The target is an immunoglobulin-like domain-containing protein from an unclassified Enterococcus, or possibly one domain of it.

Target sequence: MNIFKNQQRPKPPQLEIQINDYNVSNDQQISGFYTGGVLEQAKLIVNSAVLSTGGDFDNGNFTYWVGVNVLTTSDTVQLEFYSGGSLVTTKEVNITED

Starting minibinder: QQQEQEQAQEQEAQQEADQLEQLLERGQLDAMQIKRILKNLKSQLKHMQNQEQKSKGTPRKREQRKQQIKYLKARIKLLEKLMKALEKQRQQ

Predicted starting complex, target first:
């Protein structure tokens, strides 16, 4: 019995991903964290085109290098997340600026 | 096994380049988008090479970085070739 005395049966662990806002004025990489699963790779999608494949996934934290002057606030930016070579989910990246 | 991983990285880069070529042929991508992709890839390569020079990370992470560098170089080479071919087409 865990110390939380859960009165409701919890759902099975599910993959949860949170992506920090990407500020085009200040950031050079996308970052965030993930729980409930294993992620190994991502693809950066900008306006429906794959820009690159990569990402660094380390014990629940990830980064994805973008660079300066690559993204704008008018872009639709997504990351596709992969485990074992298979697409697990796609998340939109919120783009901000100063 | 190292040779198999290198072949997989080259295959990934080739597959992505082939997909871009198809989009170009269908009019669903333009040269500006290709230039943006090149900017992103070159920025990643510069970043990864800087980390490699500083010997950052565990042995496992350093090996992953070396494979990523190979992927990036292969992808850039293919896209620069594609841009060159597009320039030749405009001269015709």

All structures here were modeled, and every statement about binding is a prediction drawn from those models, not a measurement.

The first design, Q33L+Q44L, ranked worse than the starting binder. In the binder's second helix, Gln44 had hydrogen-bonded to the target's Ser52 and the backbone of Trp65. Leucine still lay against Trp65, but its hydrocarbon side chain could make neither bond. Position 33, on the same helix, only grazed the target before and after. The lost bonds may have mattered, though the two mutations were not separated.

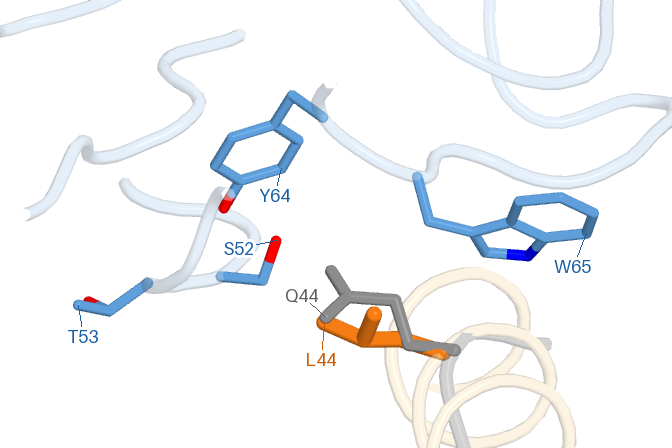
Q44L near the target's Ser52 and Trp65, with the old side chain in gray, the new one in orange and target residues in blue. In every panel, a dashed line is a polar contact in that particular model; the description keeps to bonds found in a majority of the models.

With R36Q+K39D, predicted binding was far weaker. The binder's Arg36 had formed a salt bridge with the target's Asp75 and rested against Val46 and Leu51, while its Lys39 had reached the backbone of Asn69 and the side chain of Val70. The mutations removed two long, positive side chains from helix 2 and added a negative charge. The complex could not be modeled reliably, so the new contacts were unknown.

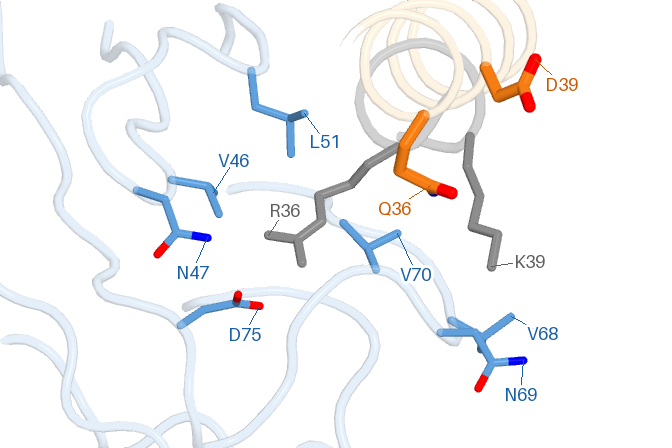
R36Q+K39D beside the target's Leu51, Asn69, Val70 and Asp75.

K39L+L41N also ranked far worse. Leu39 lacked lysine's hydrogen-bonding tip and found no lasting partner on the target. The binder's Leu41 had sat against the target's Ser52, which the polar asparagine only brushed. Over in helix 3, Tyr71 lost its hydrogen bond to the backbone of the target's Thr53. The starting binder remained the current lead.

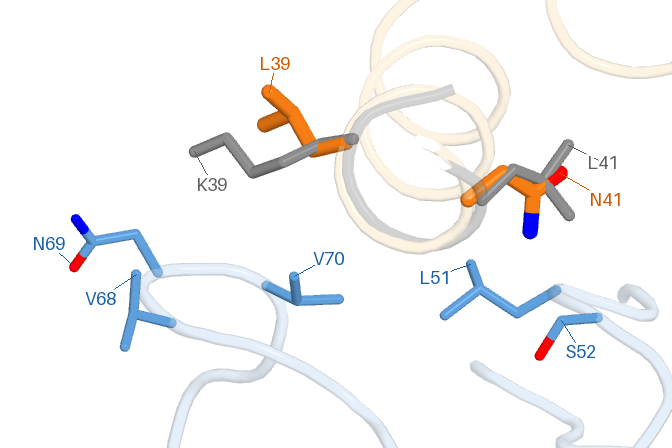
K39L+L41N with the target's Leu51, Ser52, Asn69 and Val70.

Computed binding went up sharply with Q44G, which became the current lead. Glycine gave up Gln44's hydrogen bonds and hardly touched the target's Trp65. However, the binder's Asn40 gained a bond to the Trp65 backbone, and its Glu12 gained one to Thr53. Removing the side chain may have let helix 2 settle more comfortably against the target. That would fit the earlier leucine variant, which lost the same bonds but kept the bulk.

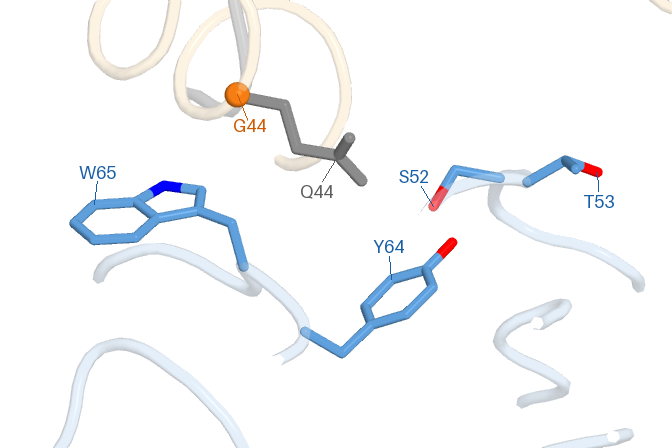
Q44G facing the target's Ser52 and Trp65.

E16F+Y71H was predicted to be very harmful. Glu16, in the binder's first helix, had made a salt bridge with the target's Lys43, a hydrogen bond with Thr53 and contact with Val50. The binder's Tyr71 had lain against Thr53 and bonded to its backbone. Phenylalanine offers no charge or hydrogen bond, and histidine has less reach than tyrosine, so both approaches to Thr53 may have suffered. No trustworthy pose emerged to check this.

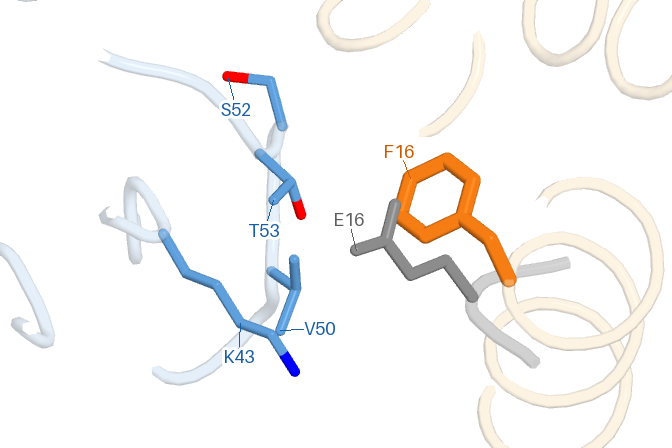
E16F next to the target's Lys43, Val50 and Thr53.

Q33L+I37M was superior by the score and took over as the current lead. Where Gln33 had skimmed the target, Leu33 nestled against Ala49, and Met37 kept isoleucine's contact with the target's Leu51. The binder's Arg75 gained a bond to the backbone of Val50, although a few contacts elsewhere faded, including that between its Glu12 and the target's Thr53. Flexible, nonpolar side chains plausibly suited this hydrophobic stretch of strand, but neither mutation could be credited alone.

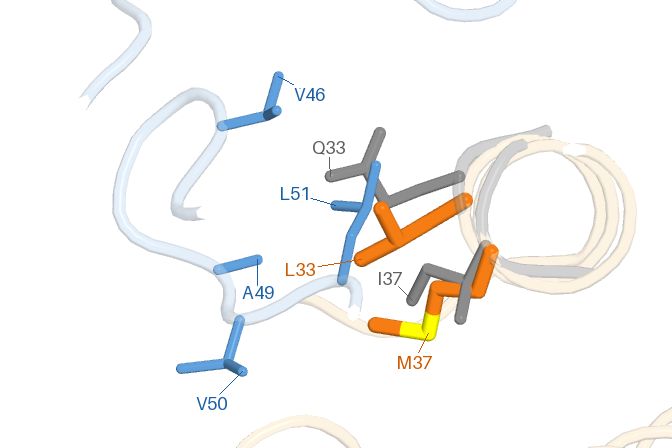
Q33L+I37M along the target's Val46, Ala49, Val50 and Leu51.

Q64R left predicted binding about the same. Gln64, in helix 3, had no persistent target contact, and arginine only just reached the target's Glu40. The binder's Lys61 picked up a salt bridge with Asp58, to no clear benefit, and the mutation was not kept.

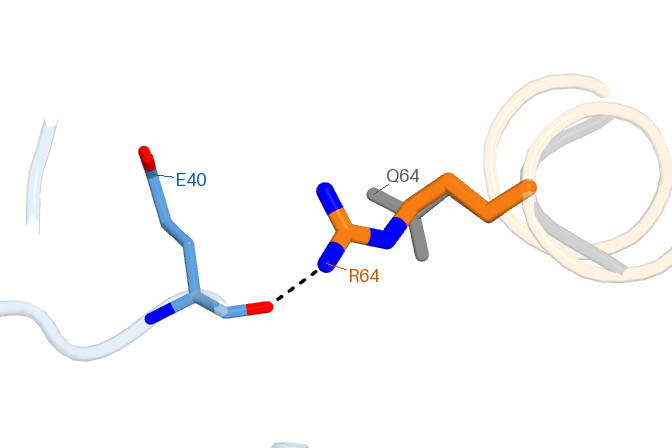
Q64R and the target's Glu40.

Computed binding went down with L33Y+H47F. Tyr33 touched more than leucine had, covering the target's Val46, Ala49 and Leu51 and bonding to the backbones of Val46 and Ala49. Phe47 lay against the target's Trp65, as histidine had. Between them on helix 2, though, Arg36 lost its contact with Leu51, Leu41 lost Ser52, and the backbone of Ser43 lost its bond to Trp65. The larger rings may have shifted the helix, trading established contacts for new ones.

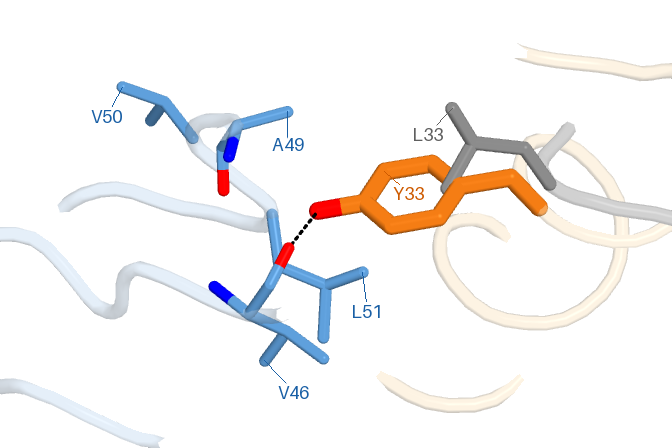
L33Y over the target's Val46, Ala49 and Leu51.

Q19L ranked worse than the current lead. Gln19, in helix 1, had leaned on the target's Val50. Leucine might seem a natural partner for valine, yet it made no consistent contact, and the binder's Arg75 lost its bond to the backbone of the target's Leu51. Glutamine's longer reach and polar end probably fitted this spot better.

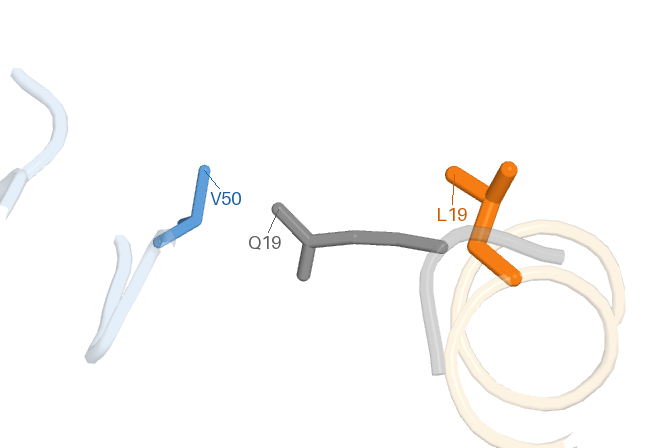
Q19L beside the target's Val50.

M37I+N40R was far inferior by the score. The binder's Asn40 had been a hub, hydrogen-bonding to the target's Ser52 and the backbones of Trp65 and Val66 while touching Val70. Arginine is much longer and charged, and probably could not fit where that small amide did. Since M37I merely restored the starting residue beside the target's Leu51, N40R was the likelier culprit, though it was not tested alone and the pose was too uncertain to interpret.

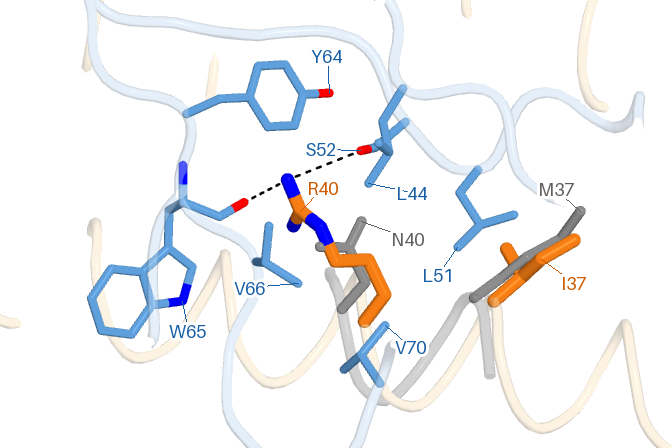
M37I+N40R among the target's Leu51, Ser52, Trp65, Val66 and Val70.

Predicted binding was much weaker for K39D+Y71W. The short, acidic Asp39 lost lysine's bond to the backbone of the target's Asn69 and scarcely reached Val70. Trp71, with no hydroxyl, lost tyrosine's bond to the target's Thr53 and kept only a glancing contact. The binder's Arg75 also let go of the Val50 and Leu51 backbones, and its Arg36 came off Leu51, so the disruption spread well beyond the mutated sites.

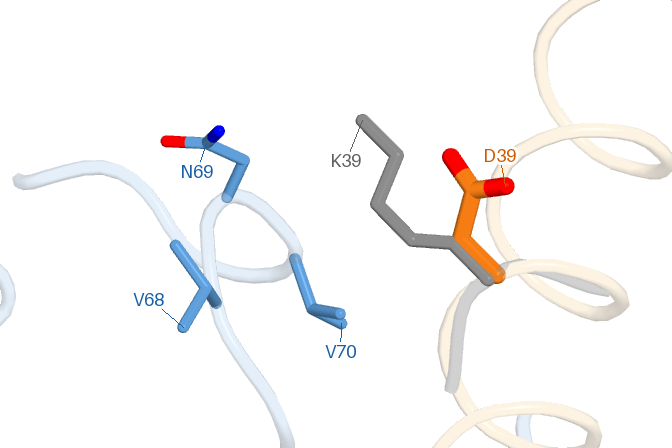
K39D by the target's Val68, Asn69 and Val70.

L33I+Y71H ranked worse. Ile33 did not maintain leucine's contact with the target's Ala49, perhaps because it branches closer to the backbone, and His71 did not hold on to Thr53. In helix 3, Gln68 and Arg75 lost their bonds to the target backbone at Thr53 and Val50, respectively, and in helix 2 Leu41 slipped off Ser52. Similar chemistry had not preserved the fit at either site.

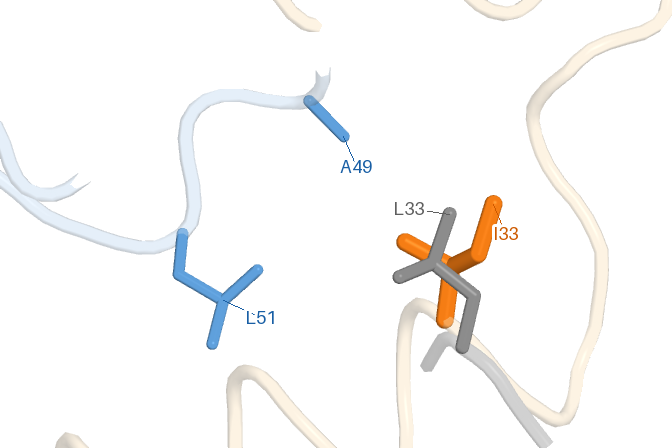
L33I near the target's Ala49 and Leu51.

On its own, L41Y was predicted to be harmful. Tyrosine sat against the target's Ser52 just as leucine had, but its neighbors on helix 2 rearranged. Arg36 left the target's Leu51, Lys39 left Val70, and the backbone of Ser43 lost its bond to Trp65. New contacts from the binder's Asn40 and Ser43 apparently did not compensate. Given the earlier asparagine variant, this site seemed to prefer a nonpolar side chain of moderate size.

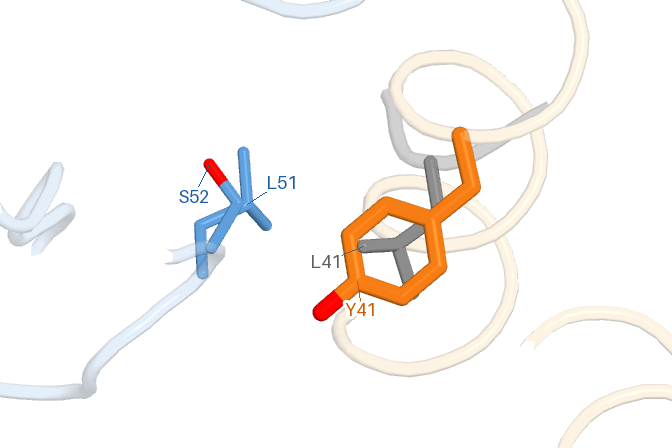
L41Y against the target's Leu51 and Ser52.

Q91N made no real difference to computed binding and was not carried forward. The position lies at the far end of helix 3, where neither amide engaged the target. The binder's Lys61 regained contact with the target's Asp58 without changing the result.

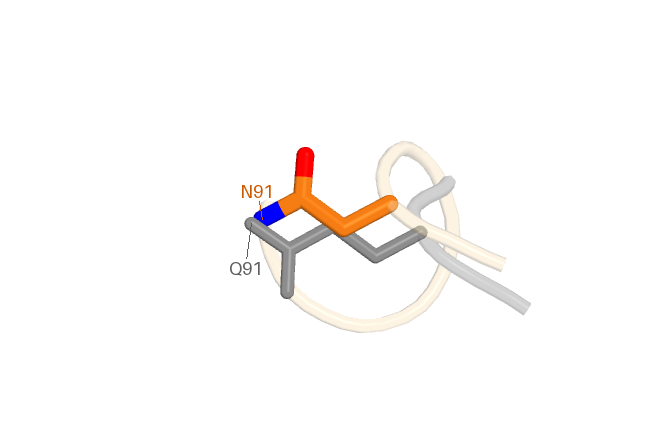
Q91N, with no target residue close enough to draw.

With E12Q+E16D, predicted binding was stronger, and this design became the current lead. In the preceding lead, both helix 1 glutamates had been only loosely in touch with the target. Now Gln12 hydrogen-bonded to the target's Lys43 and rested on Thr53 and Tyr82, while Asp16 formed a salt bridge with Lys43 and a hydrogen bond with Thr53. The binder's Gln19 also gained a bond to the Ser48 backbone. A neutral amide and a shorter acid may have fitted around the lysine better than two long, mutually repelling acids, though their separate contributions were unknown.

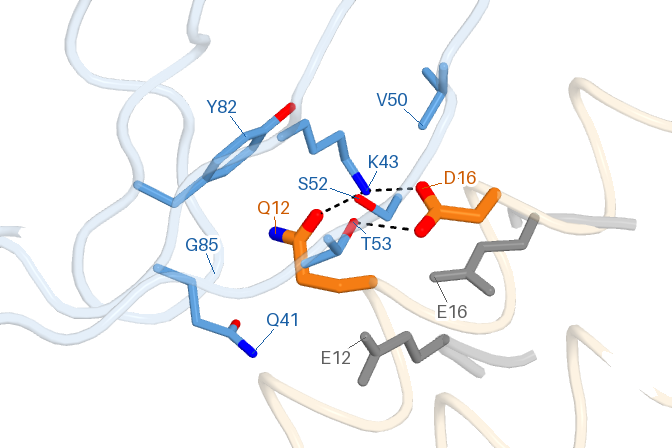
E12Q+E16D around the target's Lys43, Thr53 and Tyr82, with the old binder laid onto the new pose.

A8V was predicted to be harmless but no improvement, so alanine stayed. Near the start of helix 1, Ala8 had grazed the target's Gln41, and the larger valine met Gly84 instead. A small contact at the rim of the interface apparently added little.

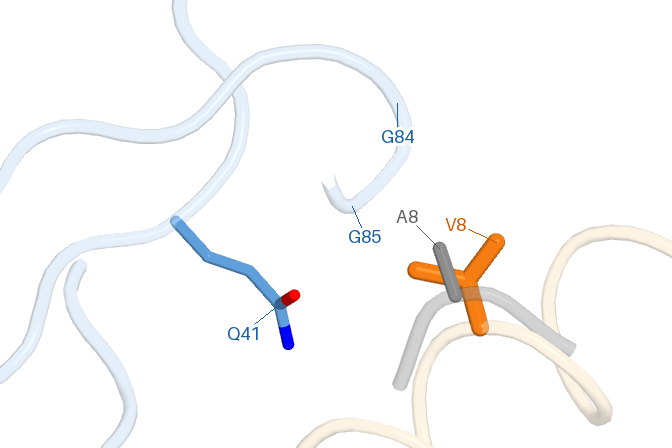
A8V near the target's Gln41, Gly84 and Gly85.

Q12Y ranked about level with the current lead and was not kept. The ring spread across the target's Gln41, Thr53, Tyr82 and Gly85, bonding to the Gly85 backbone, while the backbone of Tyr12 bonded to Lys43. The binder's Gln15 also engaged that lysine. The site clearly had room for a ring, but the contacts did not explain why the broader footprint brought no gain.

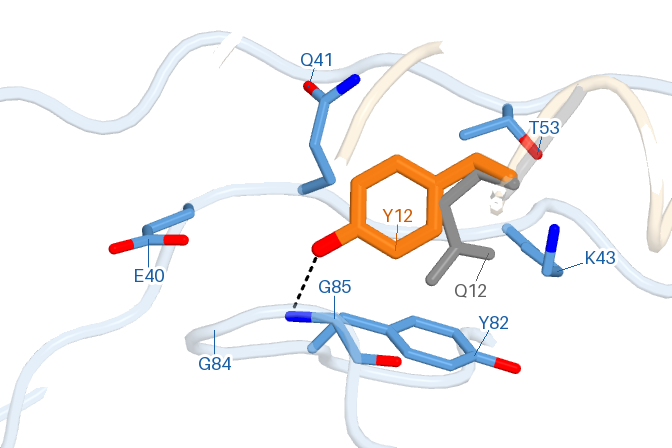
Q12Y across the target's Gln41, Lys43, Thr53, Tyr82 and Gly85.

Computed binding dropped steeply with R36F. Phenylalanine settled among the target's Val46, Leu51 and Val70, but it forfeited arginine's salt bridge with Asp75 and hydrogen bond to the Val70 backbone. In helix 1, Gln12 changed partners and Asp16 lost its bond to the target's Thr53. This single mutation suggested that hydrophobic contact could not replace arginine's charged tip, in keeping with the earlier design carrying R36Q.

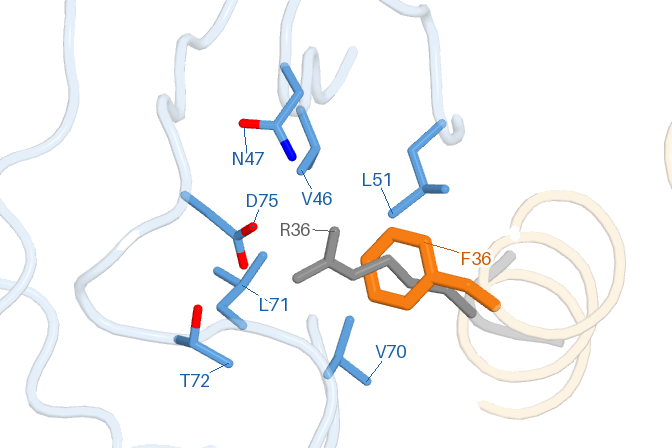
R36F among the target's Val46, Leu51, Val70 and Asp75.

The best design overall combined E12Q+E16D+Q33L+I37M+Q44G. It ranked far better than the starting binder, and its interface was modeled with confidence.

Final sequence: QQQEQEQAQEQQAQQDADQLEQLLERGQLDAMLIKRMLKNLKSGLKHMQNQEQKSKGTPRKREQRKQQIKYLKARIKLLEKLMKALEKQRQQ

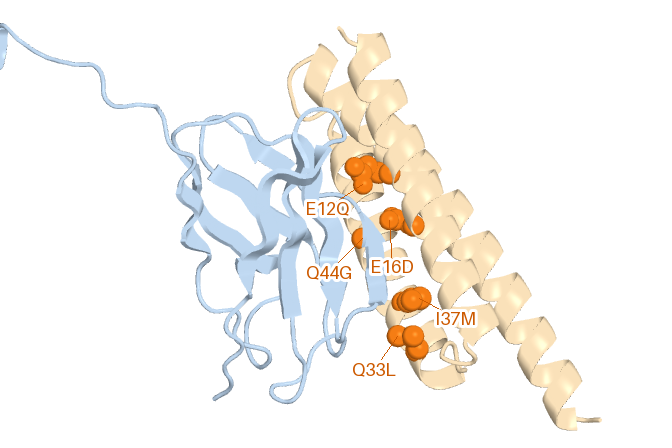
The final complex, with the target in pale blue, the binder in pale orange and the side chains that differ from the start as orange spheres.

For this target, the predictions favor a closely fitted helix 2 at the center of the interface. They favor arginine at binder position 36 for the target's Asp75, lysine at 39 for the loop at Asn69 and Val70, and asparagine at 40 for Ser52 and the backbones of Trp65 and Val66. Leu33, Met37 and Leu41 supplied moderately sized nonpolar side chains along the target's strand from Ala49 to Ser52. Opposite the target's Trp65, glycine was preferred at 44, with the binder's Ser43 and His47 holding that ring.

On the flanks, the models favor glutamine at 12, where tyrosine did about as well, and aspartate at 16, both facing the target's Lys43 and Thr53. They also favor glutamine at 19 beside the target's Val50. In helix 3, Gln68, Tyr71 and Arg75 bonded to the target backbone between Val50 and Thr53, and Lys61 paired with the target's Asp56. The evidence for positions 16, 33, 37, 39, 40 and 71 came only from paired mutations, so those preferences are less certain.

The predictions argue against removing the positive charges at binder positions 36 and 39, adding bulk at 40, 41 or 44, replacing Tyr71, or putting leucine at 19. The mutations tried at 8, 64 and 91 changed little. Extra contacts from a bigger side chain were not enough to improve predicted binding, and the design tended to rank worse when they came at the expense of existing hydrogen bonds or salt bridges.